Client: A lone phenylalanine sits on a loop beside the helix at the centre of this site. The target is a plasmid stabilization protein from Coriobacteriaceae.

Its sequence is: MGHRELDDRAEYEVQLTDEAVYGLAEVMPDVVYQRVNEMLSVLATFPRYGEEYDPYYEAARPSVPCRVLFVGRYGIYYAIDEERQKVTVLAIEDSRRDPRNRFRVVD

The starting minibinder, our first parent sequence, is: SNELYSLKEAEEITRAIRVRRGRLSKKGNKKNYTDENIKMLVEVYAEVLKDYPDEADKVIKLFKRRLKEYGVSKKETKEAVKEMKKEAKKLAQ

How do they meet?

Consultant: Every structure and shift in binding we discuss is a computational prediction, not an observation. That phenylalanine is target F46, touched by the binder's second and third helices. The binder's first helix lies across target V21, A25 and Y33, and its short strand pairs with target L16.

Client: What happens with R18I+V59R in the binder?

Consultant: Predicted binding is weaker, so the parent sequence stays. Binder R18 had hydrogen bonds to the backbone of target A25 and V27, a salt bridge to D30 and contact with Y33, while binder V59 lay against target F46. Neither replacement can be placed reliably. Isoleucine cannot make those polar links, and arginine may suit the aromatic patch poorly, so either could be responsible.

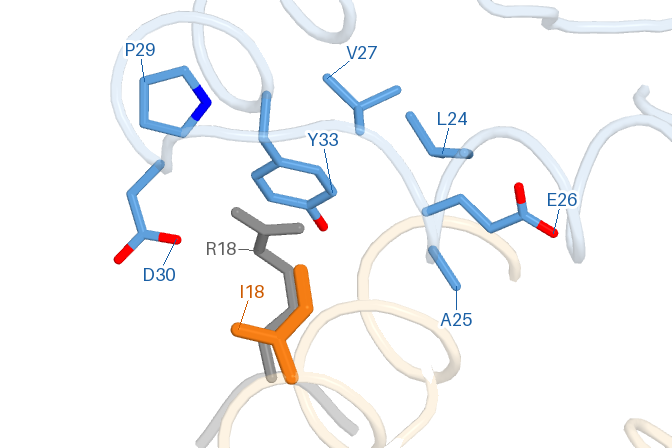
R18I near target A25, V27, D30 and Y33, with the old side chain gray, the new one orange and target residues blue. These views use one predicted model apiece and draw its polar contacts as dashes; the discussion ignores those that don't recur across predictions.

Client: How about I17V+E36D?

Consultant: Predicted affinity is about the same, and neither change is kept. The shorter side chains only graze target A25 and V31, respectively, and binder position 36 loses its salt bridge to target R35. Those contacts appear dispensable here.

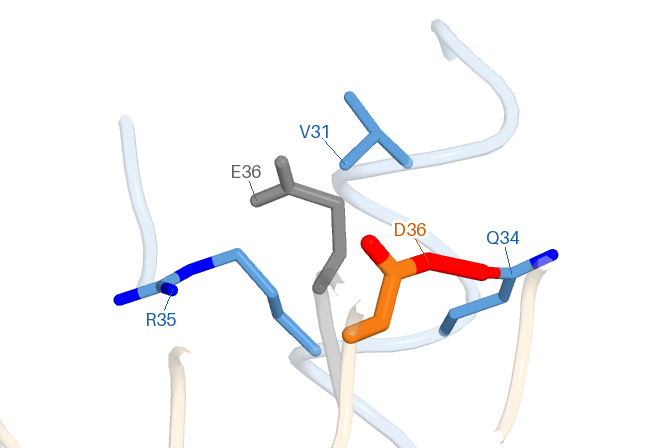
E36D beside target V31, Q34 and R35.

Client: And E11F+E43Q?

Consultant: The pair matches the parent sequence in silico and is set aside. Binder F11 reaches target L40 as well as N37, while binder Q43 gives up the salt bridge to target R35. A gain and a loss may cancel, or both may matter little.

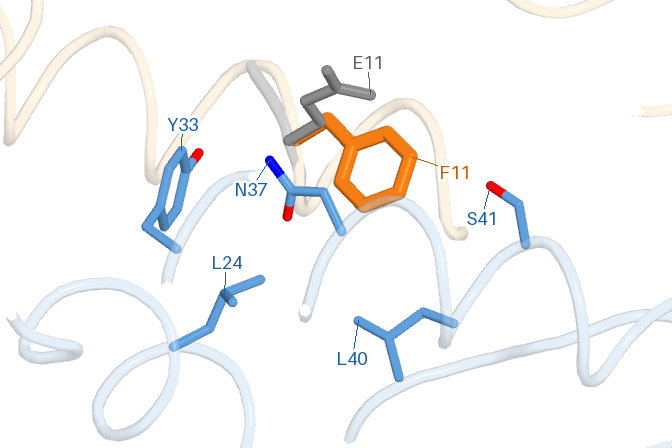
E11F with target Y33, N37 and L40.

Client: What does E11D+K26E do?

Consultant: This design is predicted to bind more tightly and becomes the parent sequence. Binder E11 simply rested against target N37, whereas the shorter aspartate hydrogen-bonds to it. Binder R15 also gains a hydrogen bond to target Q34, as binder T34 loses one. Binder position 26 has no lasting target contact before or after, but its charge reversal could act indirectly, so the credit belongs to the pair.

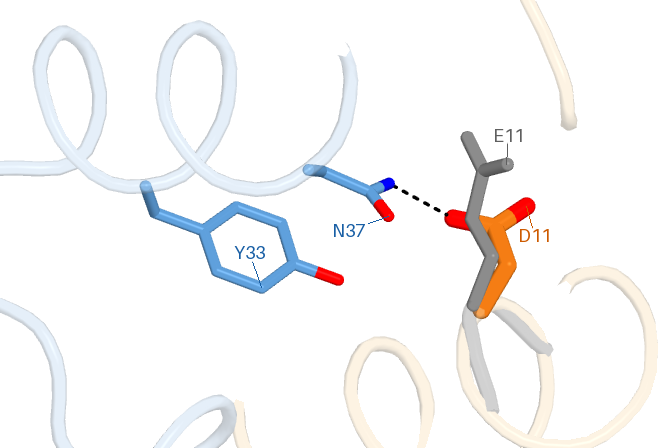
E11D next to target Y33 and N37.

Client: What comes of R21K+L62N?

Consultant: Predicted affinity is higher, and both changes are carried forward. Binder K21 forms a salt bridge with target E26, which arginine only brushed in the parent sequence. In the third helix, binder N62 trades leucine's contacts with target S41 and V42 for a hydrogen bond to T45. An amide plausibly suits that threonine's hydroxyl, though this round cannot separate the two new links.

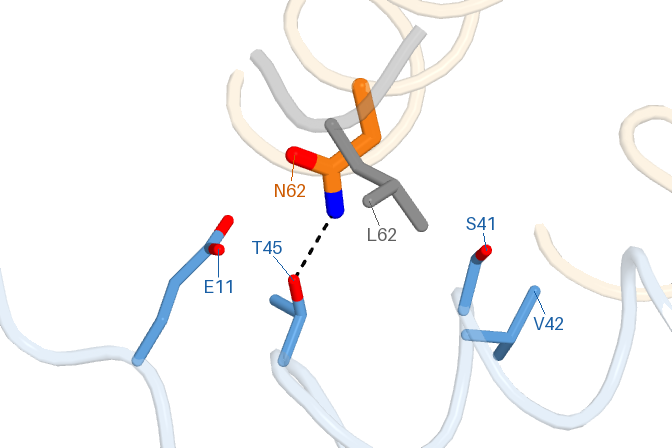
L62N among target S41, V42 and T45.

Client: How does R15L+Y45K fare?

Consultant: It underperforms in silico and is dropped. Binder L15 retains little of arginine's contact with target Y33. Binder K45 gains a salt bridge to target E38, but the tyrosine's contact with target V42 is gone. The new charge pair may not repay the lost packing.

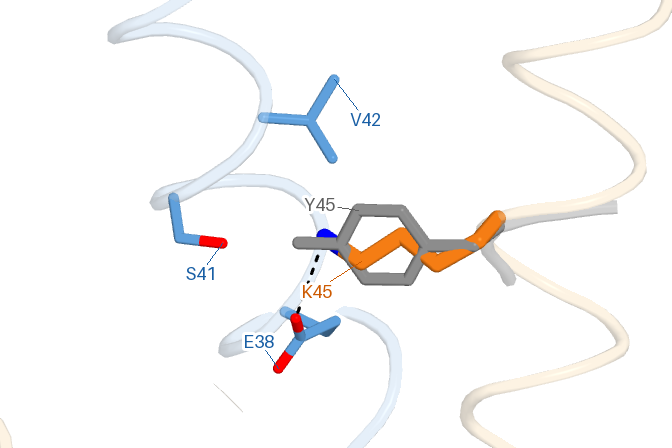
Y45K facing target E38, S41 and V42.

Client: What about S1T+N62Q?

Consultant: Predicted binding is essentially unchanged, so the parent sequence stands. The binder's first residue loses its hydrogen bond to target D18. Binder Q62 keeps the bond to target T45 and adds one to the backbone of S41, suggesting that either amide can serve here.

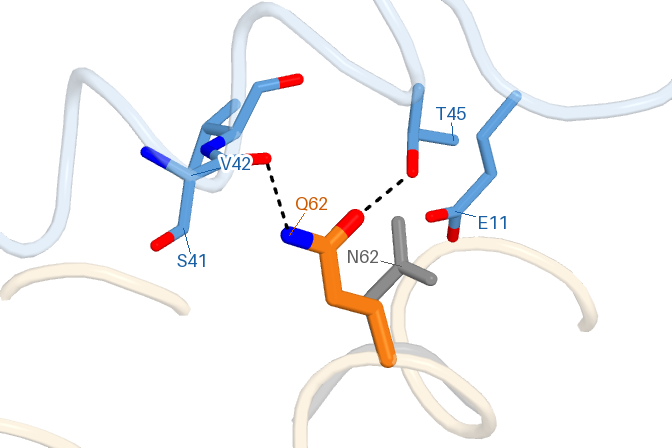
N62Q alongside target S41, V42 and T45.

Client: And D51E+R66Q?

Consultant: There is no clear shift in predicted affinity, and neither is adopted. Binder E51 still touches target Y49 but lacks aspartate's hydrogen bond. Binder Q66 replaces a salt bridge to target E38 with a hydrogen bond, so a neutral partner may suffice, although a new bridge from binder E47 to target R35 could be compensating.

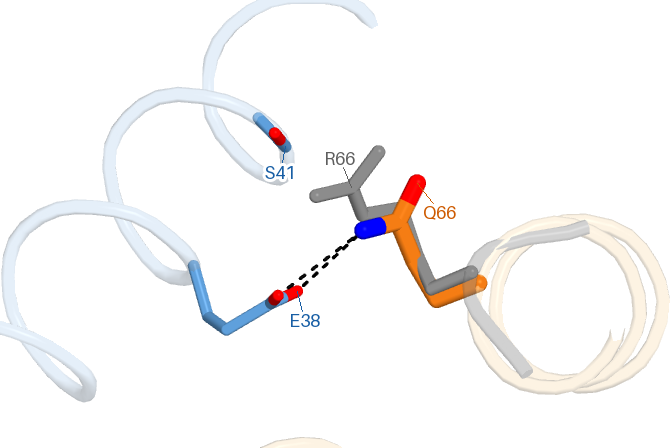
R66Q near target E38 and S41.

Client: Where does R23L+N62Q land?

Consultant: Level with the parent sequence in silico, so it goes no further. Binder L23 keeps the loop's contact with target M28, but the salt bridges to target E26 from binder positions 21 and 23 both disappear. Binder Q62 again bonds to target T45 and the S41 backbone. The bridges seem either modest in value or offset by the glutamine.

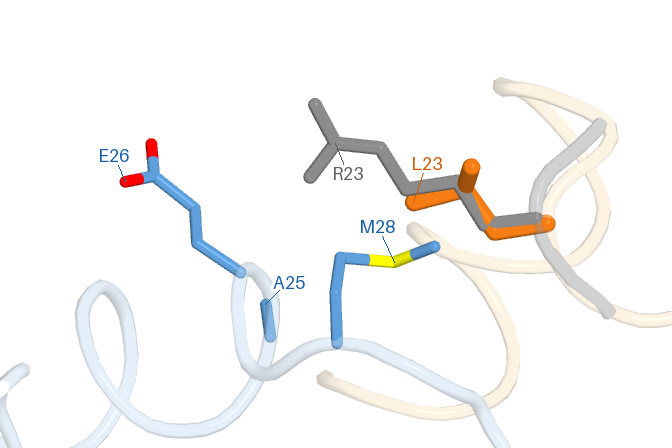
R23L beside target A25, E26 and M28.

Client: What is the outcome for R23K+V48M?

Consultant: It is predicted to bind more weakly and is discarded. Binder K23 preserves arginine's contacts with target E26 and M28. Binder M48 still meets target V42 and F46 and extends to Y49, but binder M40 and E43 lose packing against target R35. The longer side chain may unsettle the second helix, though its effect is not isolated.

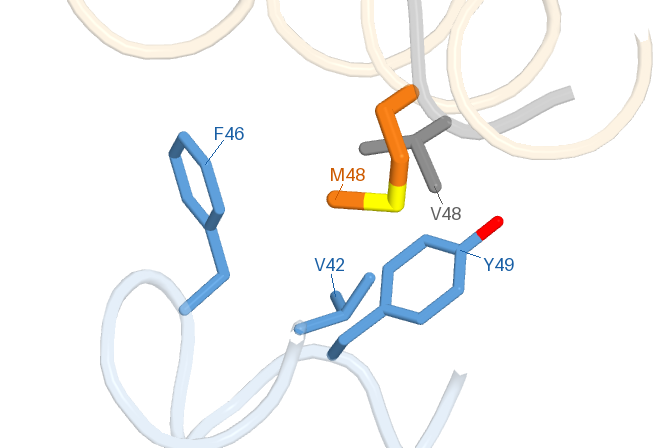
V48M with target V42, F46 and Y49.

Client: And D11E+R23K?

Consultant: Predicted affinity holds steady, and the parent sequence is retained. Binder K23 again makes the same contacts as arginine, while binder E11 touches target N37 without the hydrogen bond. That cautions against crediting aspartate alone for the earlier gain, and makes V48M the likelier cause of the previous round's loss.

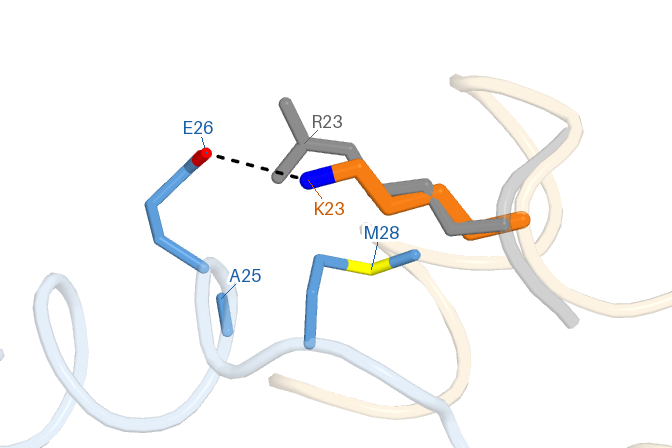
R23K near target A25, E26 and M28.

Client: What follows from L24I+E47Q?

Consultant: Much the same predicted binding, and neither is taken up. Before and after, binder position 24 only skims target D30, and binder position 47 only skims target Y49. Such marginal contacts probably leave conservative changes little to alter.

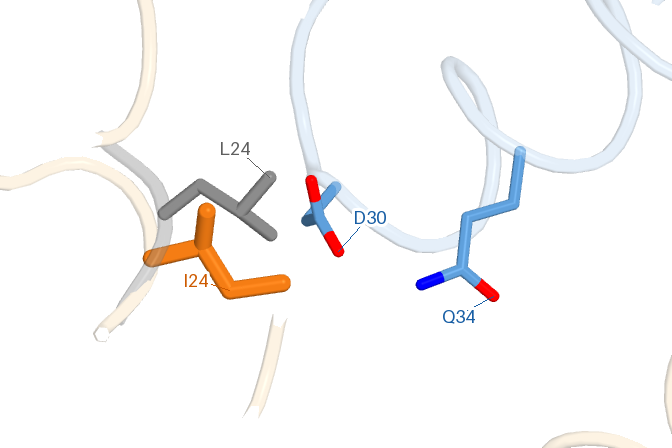
L24I by target D30 and Q34.

Client: How does L7W+K58M compare?

Consultant: It performs like the parent sequence in silico and is not kept. Binder L7 touched target V14 and L40; tryptophan also reaches L16, N37 and S41, with hydrogen bonds to N37 and a backbone pairing with V14. Binder M58 adds target R9 and F46 to its T45 contact. Binder S1 loses its bond to target D18, but the contacts do not really explain why so much extra coverage brings no gain.

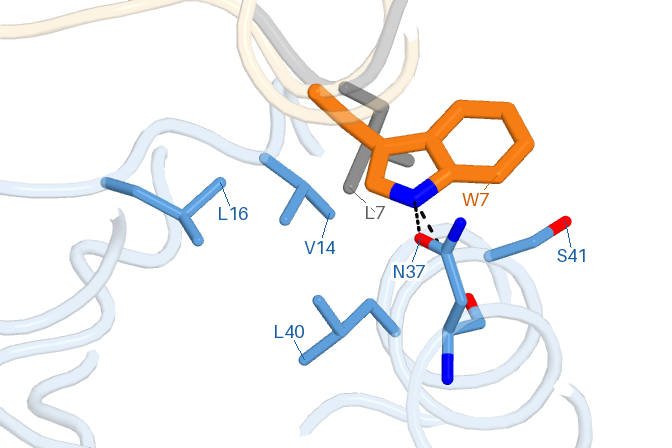
L7W among target V14, L16, N37, L40 and S41.

Client: What about R23K+N62L?

Consultant: Predicted affinity is far lower, so the parent sequence stays. Binder K23 keeps its contacts with target E26 and M28. Binder L62 returns to target S41 and V42, forfeiting the hydrogen bond to T45. Since R23K was tolerated alongside D11E, leucine is the likelier cause. A preference for a polar partner at target T45 would fit asparagine, glutamine and leucine alike.

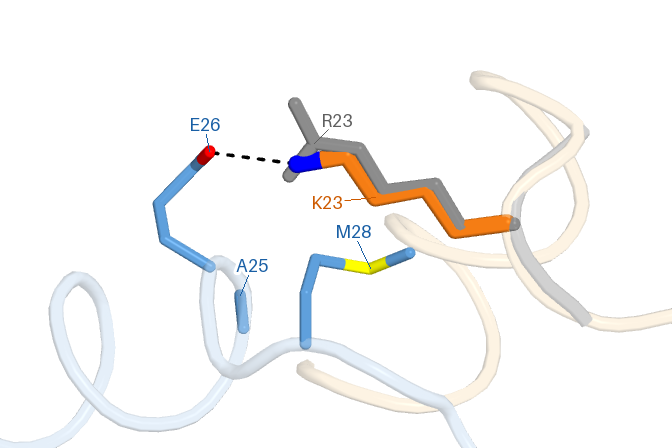
R23K with target A25, E26 and M28.

Client: And Y5F+E43G?

Consultant: Predicted binding hardly moves, and the pair is left behind. Binder F5 loses tyrosine's hydrogen bond to target D18, but keeps the backbone pairing with L16 and contact with D18 and V21, so the hydroxyl looks optional. Binder G43 loses contact with target R35, salt bridge included, at no evident cost.

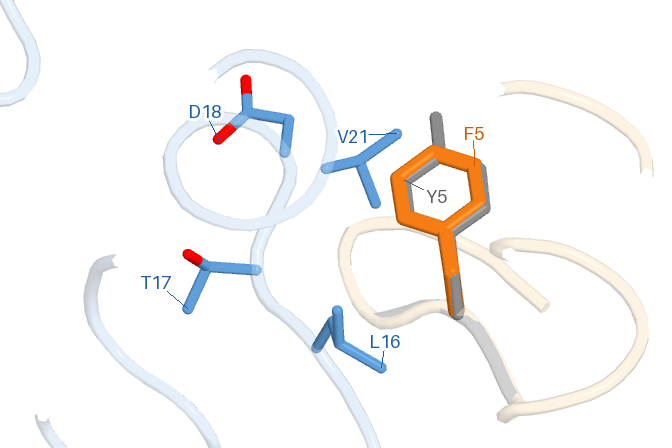
Y5F against target L16, D18 and V21.

Client: What does E3R+V59F give?

Consultant: Much weaker predicted binding, and it is rejected. Binder position 3 stays at the fringe of target L16, T17 and D18, and binder F59 meets target F46 as valine did. Elsewhere, binder M40 loses target Q34, and binder E43 loses target R35. The bulky ring may displace the neighbouring helix, but the direct contacts do not explain the drop, and the charge reversal may contribute.

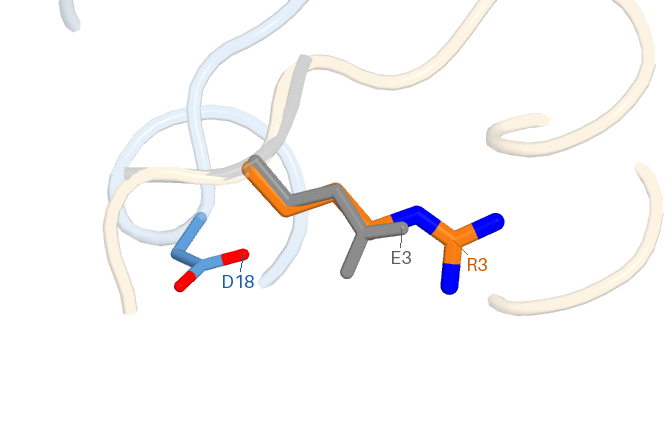
E3R near target D18.

Client: How does R15M+V44E turn out?

Consultant: It underperforms by a wide margin in silico and is not carried forward. Binder M15 maintains contact with target Y33. Binder V44 lay against target R35; glutamate adds a salt bridge to it but also lies against nonpolar M39. Partly burying a charge may cost more than the bridge returns. However, hydrogen bonds to target D18 and N37 also vanish, and both rounds replacing binder R15 fare worse, so the blame is uncertain.

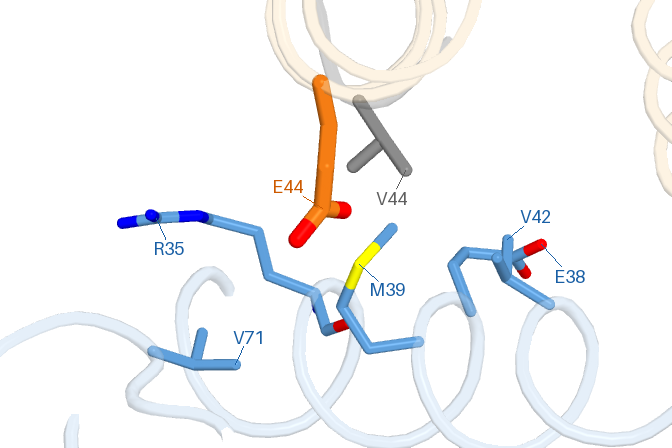
V44E among target R35, E38, M39 and V42.

Client: And E47I+R65V?

Consultant: Predicted affinity is comparable, leaving the parent sequence in place. Binder position 47 still makes only glancing contact with target Y49. Binder V65 loses arginine's salt bridge to target E11, which suggests that this link contributes little.

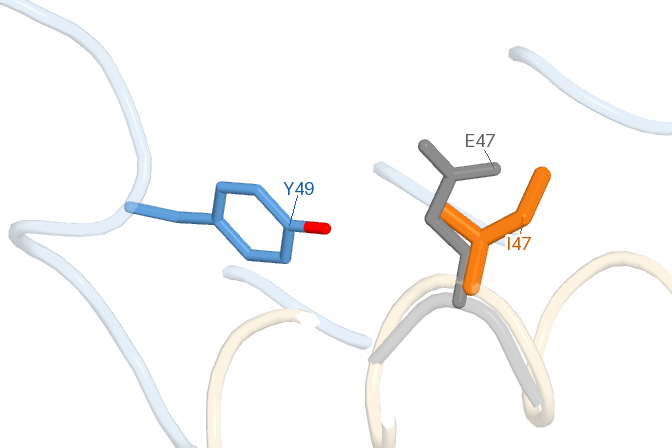
E47I beside target Y49.

Client: Which design is best overall?

Consultant: The one carrying E11D+R21K+K26E+L62N. It is predicted to bind far more tightly than the start, and its interface is modelled with confidence.

Its sequence is: SNELYSLKEADEITRAIRVRKGRLSEKGNKKNYTDENIKMLVEVYAEVLKDYPDEADKVIKNFKRRLKEYGVSKKETKEAVKEMKKEAKKLAQ

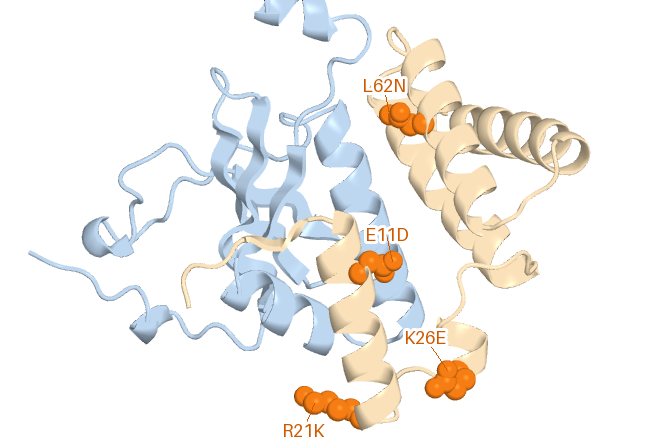
The whole final complex, with the target pale blue, the binder pale orange and side chains that differ from the start as orange spheres.

Client: So what does this target want from a binder?

Consultant: The changes came in pairs, so lessons about single positions are inferences. The predictions most clearly favor an amide, asparagine or glutamine, at binder position 62 to hydrogen-bond with target T45. Nearby, they favor compact nonpolar side chains at binder positions 44, 48 and 59, against target R35, V42 and F46, with binder Y45 also covering target V42.

In the first helix, the favored design keeps binder R18 for the target's A25 and V27 backbone and D30, and binder T14 and R15 against target Y33. Binder D11 and K21 offer polar partners to target N37 and E26, though neither link appears essential. An aromatic residue at binder position 5 lies on target V21 while its backbone pairs with target L16.

The predictions argue against leucine at binder position 62 and, less certainly, against extra bulk or charge at 44, 48 and 59, lysine at 45, or nonpolar replacements for binder R15 and R18. Salt bridges from binder positions 36, 43 and 65 seem expendable, and simply adding contacts does not assure higher predicted affinity.